# Tuning a nanobody against a cyanobacterial toxin

The target is a toxin from Cyanophyceae, or possibly one domain of it: MSKEHRNVKLTLQAEEEFLEIYLYGKENWGKERAELFIIALYERFRLLCNNPEIGRKRDEFYPGCRSWIFENYVIFYQIKDTELEIIGVIHGSKDINLSR

The starting binder is a 125-residue nanobody: QVQLVESGGGLVQAGGSLRLSCAASGRTSSILFIGWFRQAPGKEREFVAAIFWKSGSTYYADSVKGRFTISRDNAKNTVYLQMNSLKPEDTAVYYCAALARRYDDDRPTLTLDYWGQGTQVTVSS

Modelled complex:
């Protein structure tokens, strides 16, 4: 039985992190590479909507949390009925601090 | 904040051309990029092409490079997808979507993309 596709929704933290990554990339990698990265990151959010249970369970951060590695970042998300909620996009070298 | 209206789909013979339109309205200055995505029957939605609003830079999926061109008419706030050398494999519902950010508040917010009804493109052999 097919399911309807979920929409992507970013929490406030995830929005800030997403845009900080874009701005950092423009300053440090150049506009073209930053733009390509943002397209790829958005596509990964959409891919997770299609098969959201492939992410590693991370209930130690909060119930229902899952993670997926993308390049040098870890995407943290939660599966909801009509949306995939992106909770954080945190560089893999940083301590994980997820707030809701 | 941002609304998108798709148009231009239809039936076309293989080797033919078609132009899709995505008209943006509302706070269009907040758009980071507009992209086209497509979904064929029984398949997952896939990326086709994107154009960054301010820079005008364009990006394409490998399957459409050289055949499709994404462009923007700044005067009309409209993004076009020119599809040339169409193949039966291009048959799908085509959706446009925008990723936009609010920059005029002290708290940044990310406007989630809209997925309208889409526009059907059917390529007959």
């Amino acid at each position: 039985m097919s399911k309807e596709h979920r929409n992507v929704k970013l929490t406030l933290q995830a929005e800030e992190e997403f845009l900080e990554i874009y701005l950092y990339g423009k300053e440090n990698w150049g506009k073209e590479r930053a733009e390509l990265f943002i397209i790829a990151l958005y596509e990964r959010f959409r891919l997770l909507c299609n098969n959201p249970e492939i992410g590693r369970k991370r209930d130690e951060f909060y119930p229902g949390c899952r993670s997926w590695i993308f390049e040098n970042y870890v995407i943290f998300y939660q599966i909801k009925d009509t949306e995939l909620e992106i909770i954080g996009v945190i560089h893999g070298s940083k301590d994980i601090n997820l707030s809701r | 904040q941002v609304q998108l209206v798709e148009s231009g789909g239809g039936l076309v013979q293989a080797g033919g051309s078609l132009r899709l339109s995505c008209a943006a309205s509302g706070r269009t200055s907040s758009i980071l990029f507009i992209g086209w995505f497509r979904q064929a029957p029984g398949k997952e939605r896939e990326f086709v092409a994107a154009i960054f609003w301010k820079s005008g830079s364009t990006y394409y999926a490998d399957s459409v490079k050289g055949r499709f061109t994404i462009s923007r008419d700044n005067a009309k706030n409209t993004v076009y997808l020119q599809m040339n050398s169409l193949k039966p494999e291009d048959t799908a519902v085509y959706y446009c979507a925008a990723l936009a950010r609010r920059y005029d508040d002290d708290r940044p917010t990310l406007t989630l993309d809209y997925w309208g009804q889409g526009t059907q493109v059917t390529v007959s052999s």

The site spans two kinds of surface. The target's helices present hydrophobic side chains, including Phe18, Ile38, Ile39 and Tyr42, flanked by charged Glu15, Glu35 and Arg46. Beside them runs a strand that includes Val8 and Leu10. The nanobody approaches with all three of its binding loops (CDRs) and part of its framework.

All structures here are computed, and every verdict on binding comes from a prediction rather than a measurement. Each step is compared with the reference, the best design up to that point. Residues are numbered sequentially along each chain, without an antibody numbering scheme.

## 1. What does L32F do in CDR1?

Result: The substitution is predicted to stabilize the complex greatly, and it becomes the reference. Leu32 has no consistent contact with the target, whereas Phe32 rests against the target's Leu19. The larger ring probably reaches hydrophobic surface that leucine misses. Contacts also rearrange elsewhere, with the binder's Asp113 gaining a backbone hydrogen bond to the target's Asn7.

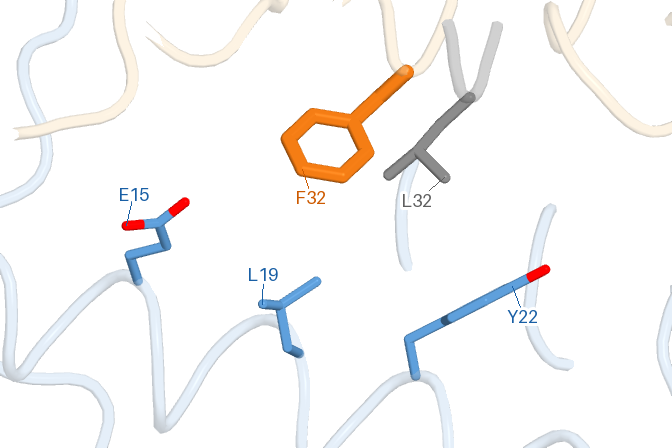
L32F beside the target's Glu15, Leu19 and Tyr22, with the old side chain gray, the new one orange and target residues blue. Throughout, dashed lines are the polar contacts of just the one model drawn; a bond that most other predictions lack is treated as absent in the text.

## 2. How does CDR3 respond to D113E?

Result: Predicted binding is severely impaired, and the reference stays. Asp113 hydrogen-bonds to the target's Tyr42 and Val8 backbone and forms a salt bridge with Arg46. The variant cannot be placed reliably on the target. Glutamate keeps the charge but is one carbon longer, which may put its carboxylate out of register with these partners.

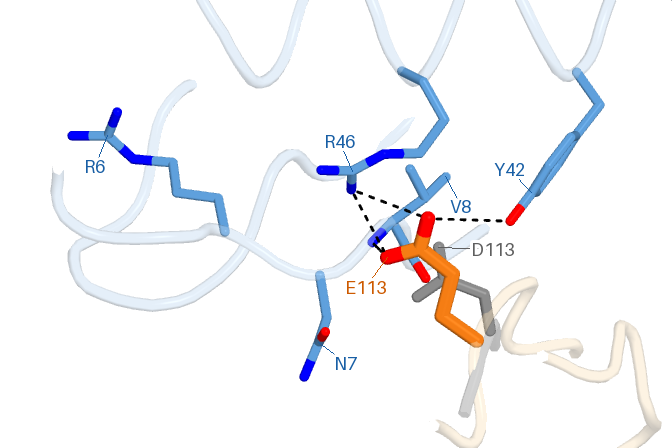
D113E with the target's Asn7, Val8, Tyr42 and Arg46.

## 3. What happens with S55A in CDR2?

Result: This change is predicted to destabilize the complex sharply and is dropped. Ser55 donates a hydrogen bond to the target's Glu35. Alanine lacks the hydroxyl, a plausible cause, though the variant's position is too uncertain to confirm it.

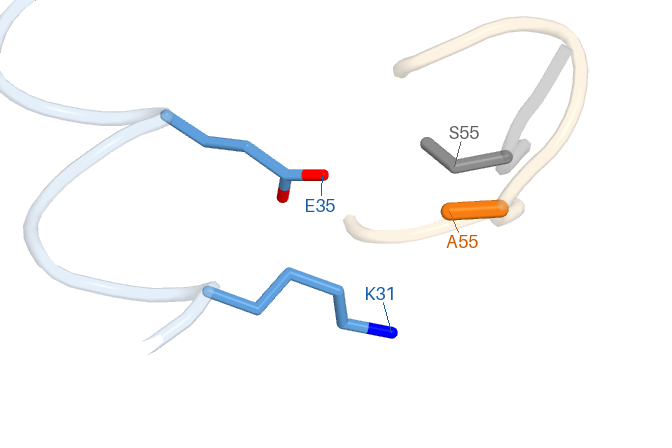
S55A near the target's Lys31 and Glu35.

## 4. What is the effect of F33Y in CDR1?

Result: The substitution is predicted to impair binding greatly, so Phe33 stays. Its ring lies against the target's Ile39 and Tyr42, while the tyrosine variant yields no dependable structure of the complex. An added hydroxyl may be hard to accommodate on this largely nonpolar patch.

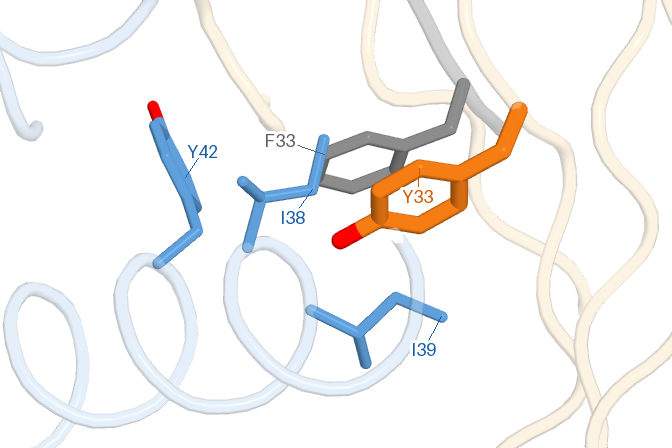
F33Y with the target's Ile38, Ile39 and Tyr42.

## 5. And F33M at the same position?

Result: Methionine is also predicted to destabilize the complex severely and is set aside. No trustworthy contacts replace those of Phe33 with the target's Ile39 and Tyr42. Methionine is nonpolar but flexible, and tyrosine is flat but more polar, so the patch seems to favor a ring that is both flat and nonpolar.

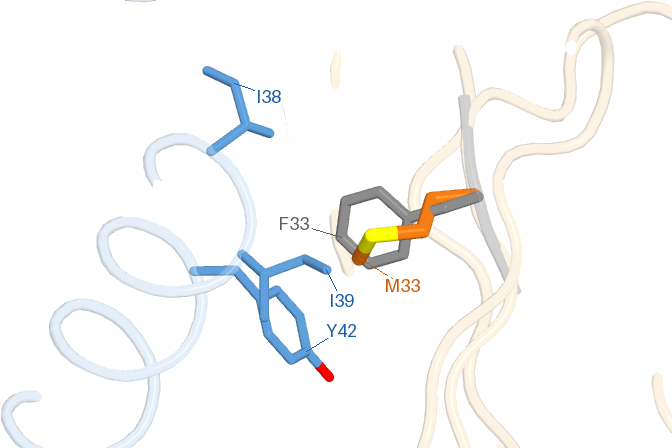
F33M with the target's Ile38, Ile39 and Tyr42.

## 6. What does R101Y change in CDR3?

Result: The swap is predicted to impair binding heavily, and the reference is unchanged. Arg101 forms a salt bridge with the target's Glu15. Tyrosine brings a rigid, neutral ring in place of a flexible, charged chain. Either difference could matter, and the model gives no reliable arrangement to tell them apart.

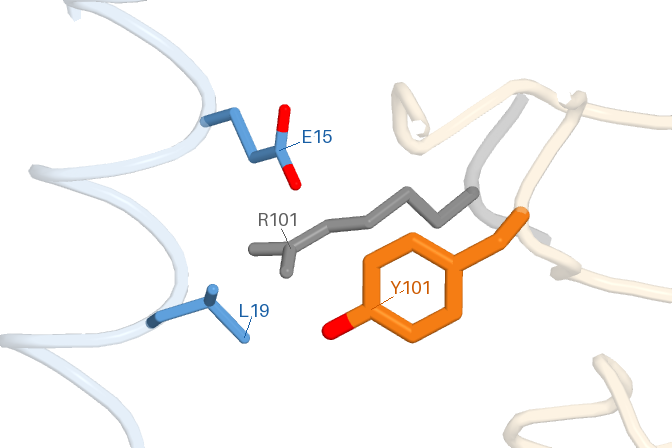
R101Y near the target's Glu15 and Leu19.

## 7. How does T111N fare in CDR3?

Result: It is predicted to improve binding and joins L32F in the reference. Thr111 pairs its backbone with the target's Leu10 and hydrogen-bonds to Glu15, while Asn111 lies against Lys9 instead. The binder's Leu110 now supplies the pairing with Leu10, suggesting that CDR3 has slid along the strand.

The binder's Phe32 also gains contact with the target's Phe18 and Tyr22, so the benefit may come from the overall reseating. Arg101 loses its salt bridge to Glu15, which shows that this bridge is dispensable in the new arrangement.

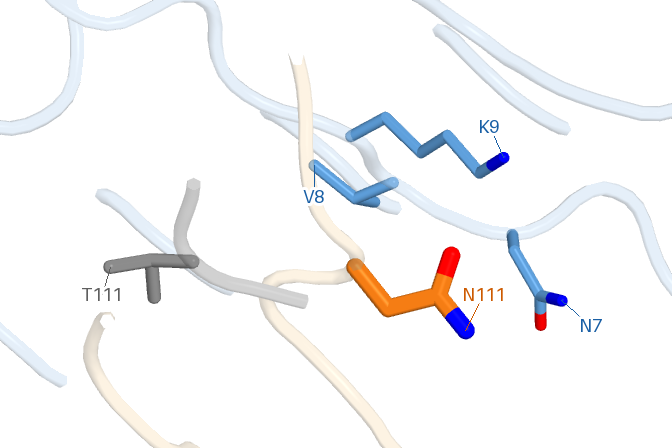
T111N near the target's Asn7, Val8 and Lys9, with the old binder laid onto the new pose.

## 8. What follows from L110T, next door in CDR3?

Result: Predicted binding is essentially unchanged, and the reference keeps leucine. Both residues make the same backbone hydrogen bond with the target's Leu10, which probably explains the tolerance. A new bond from the binder's Arg102 to the Leu10 backbone brings no clear gain.

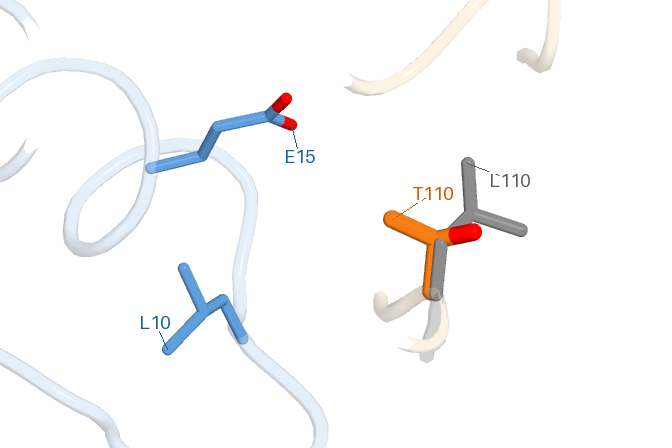
L110T with the target's Leu10 and Glu15.

## 9. What do F52V and S55K in CDR2 do alongside L99M in CDR3?

Result: Together they are predicted to destabilize the complex greatly, and none is kept. In the reference, Phe52 covers the target's Glu35, Ile38 and Ile39, Ser55 hydrogen-bonds to Glu35, and Leu99 touches Tyr42. The variant has no credible placement. Valine offers less surface, lysine is much longer than serine and methionine is more flexible than leucine, but their effects cannot be separated.

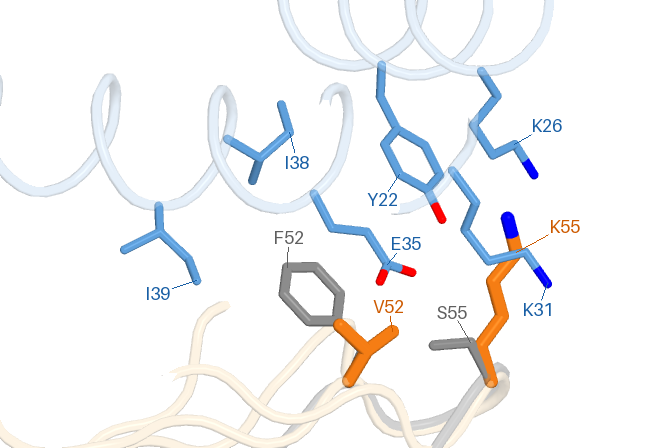
F52V and S55K near the target's Glu35, Ile38 and Ile39, with the variant laid onto the earlier design's pose.

## 10. How does D113E behave now that Asn111 is present?

Result: Again it is predicted to impair binding severely, so Asp113 remains. This time the contacts can be read. Glu113 keeps the hydrogen bond to the target's Tyr42 and the salt bridge to Arg46, but loses aspartate's contacts with Val8, including the bond to its backbone. The binder shifts, and its Phe32 leaves the target's Phe18. The shorter side chain seems better able to engage strand and helix at once.

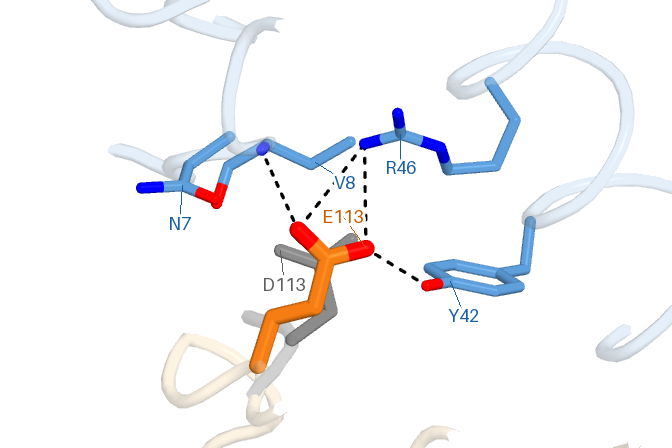
D113E in the Asn111 background, with the target's Asn7, Val8, Tyr42 and Arg46.

## 11. What comes of T109L in CDR3?

Result: Leucine is predicted to destabilize the complex strongly and is discarded. Thr109 sits against the target's Leu10, Thr11 and Glu85, whereas the variant's location is unresolved. A larger, purely nonpolar side chain may fit poorly beside these strands and their acidic residue.

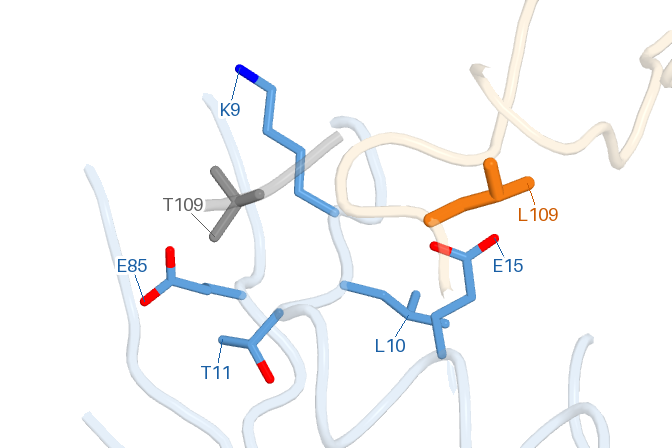
T109L near the target's Leu10, Thr11 and Glu85, with the variant laid onto the earlier design's pose.

## 12. How do L99I, T109S and L110T combine in CDR3?

Result: The trio is predicted to improve binding, and all three enter the reference. Ile99 touches the target's Tyr42 as leucine did, and Thr110 preserves the backbone bond to Leu10. Ser109 gives up threonine's contacts with Leu10 and Thr11 but hydrogen-bonds to Glu85. The binder's Phe33 also regains contact with Tyr42. L110T was neutral alone, but the gain cannot be assigned to any single substitution.

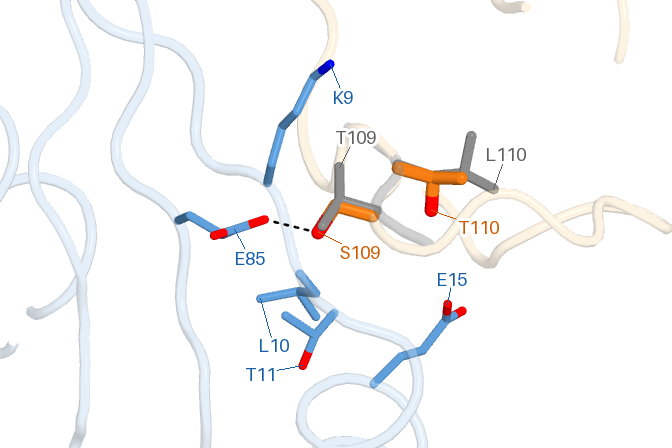
T109S and L110T with the target's Lys9, Leu10, Thr11 and Glu85.

## 13. Where does Y59H in CDR2 lead?

Result: Predicted stability stays about level, and the reference retains tyrosine. Like Tyr59, His59 lies across the target's Glu32, Glu35, Leu36 and Ile39 and hydrogen-bonds to Glu35. Either ring, with its hydrogen-bond donor, appears to suit this mixed surface.

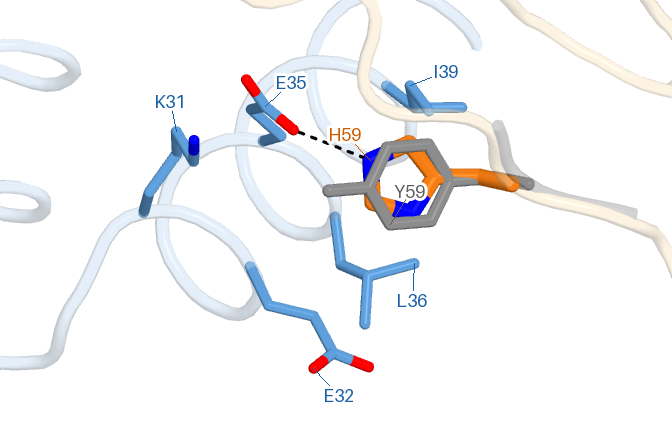
Y59H with the target's Glu32, Glu35, Leu36 and Ile39.

## 14. What about Y59R in CDR2 with S109E and L112F in CDR3?

Result: The combination is predicted to impair binding and is not adopted. Arg59 keeps tyrosine's neighbors and forms a salt bridge with the target's Glu35, but the binder's Ser55 loses its bond there. Glu109 gives up serine's hydrogen bond to the target's Glu85, perhaps through charge repulsion, and makes a backbone bond to Lys9.

Phe112 retains leucine's contacts with the target's Val8, Leu10, Phe18 and Tyr42 but misses Phe45. The binder's Pro108 also loses its backbone pairing with the target's Leu12. Any of the substitutions could contribute.

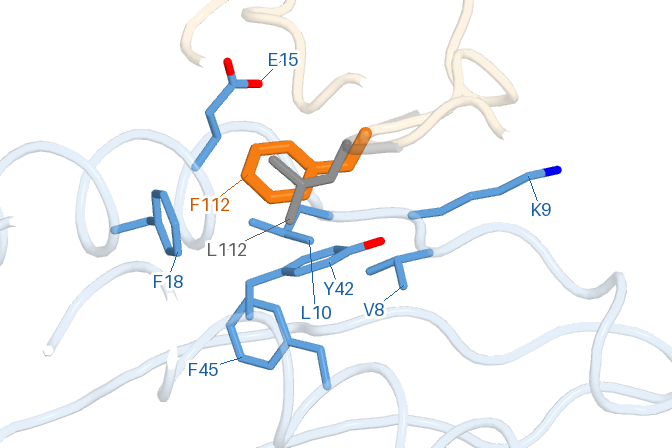
L112F with the target's Val8, Leu10, Phe18, Tyr42 and Phe45.

## 15. What does F52L do in CDR2?

Result: The complex is predicted to be greatly destabilized, so Phe52 stays. Its ring spans the target's Glu35 and Ile39, and with leucine the binder has no well-defined position. As at position 33, an aliphatic chain may be a poor replacement for a broad, flat face.

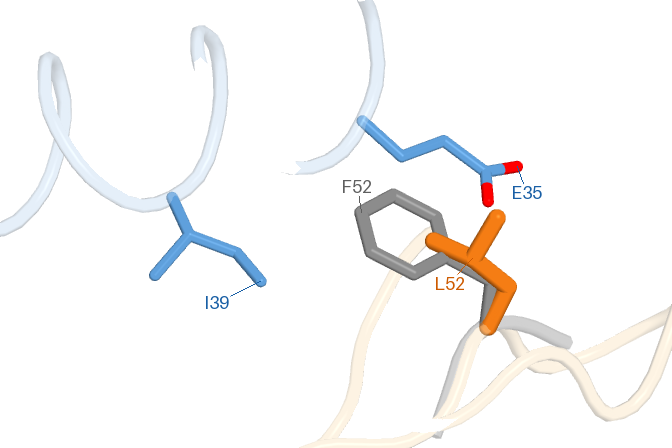
F52L near the target's Glu35 and Ile39, with the variant laid onto the earlier design's pose.

## 16. How does S109R play out in CDR3?

Result: Arginine is predicted to impair binding and is not kept. It replaces serine's hydrogen bond to the target's Glu85 with a salt bridge, but comes close to the target's positively charged Lys80. The binder's Pro108 and Thr110 lose their backbone bonds to the target's Leu12 and Leu10. The disrupted pairing and nearby like charge probably outweigh the new bridge.

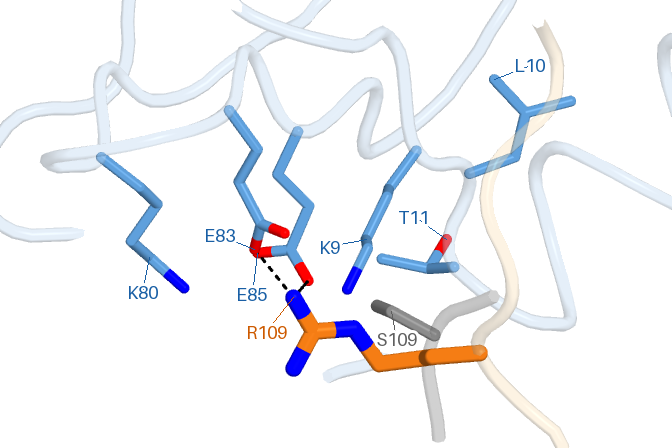
S109R with the target's Leu10, Lys80 and Glu85.

## What this target wants

The best design comes from step 12. It carries L32F, L99I, T109S, L110T and T111N, and is predicted with confidence to form a complex far more stable than the starting one.

Its sequence is: QVQLVESGGGLVQAGGSLRLSCAASGRTSSIFFIGWFRQAPGKEREFVAAIFWKSGSTYYADSVKGRFTISRDNAKNTVYLQMNSLKPEDTAVYYCAAIARRYDDDRPSTNLDYWGQGTQVTVSS

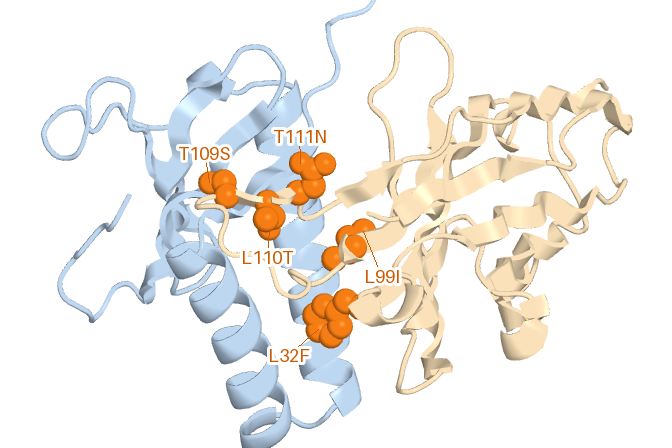
The whole final complex, with the target pale blue, the binder pale orange and side chains that differ from the start as orange spheres.

On the helices, the predictions favor phenylalanine at binder positions 32, 33 and 52, together covering the target's Phe18, Tyr22, Ile38, Ile39 and Tyr42. Around the target's Glu35 they favor hydrogen-bond donors, with serine at binder position 55 and tyrosine or histidine at 59.

Along the strand, they favor a CDR3 whose backbone pairs with the target's Val8, Leu10 and Leu12. That means a small hydroxyl-bearing residue at binder position 109, leucine or threonine at 110, and asparagine at 111. In the best model, Leu112 nestles among hydrophobic target residues, and Asp113 links the target's Val8, Tyr42 and Arg46.

The predictions disfavor replacing the phenylalanines at 33 or 52, removing the hydroxyl at 55, putting tyrosine at 101, enlarging 109 or lengthening Asp113. They also suggest that a new salt bridge is a poor trade when it costs backbone pairing.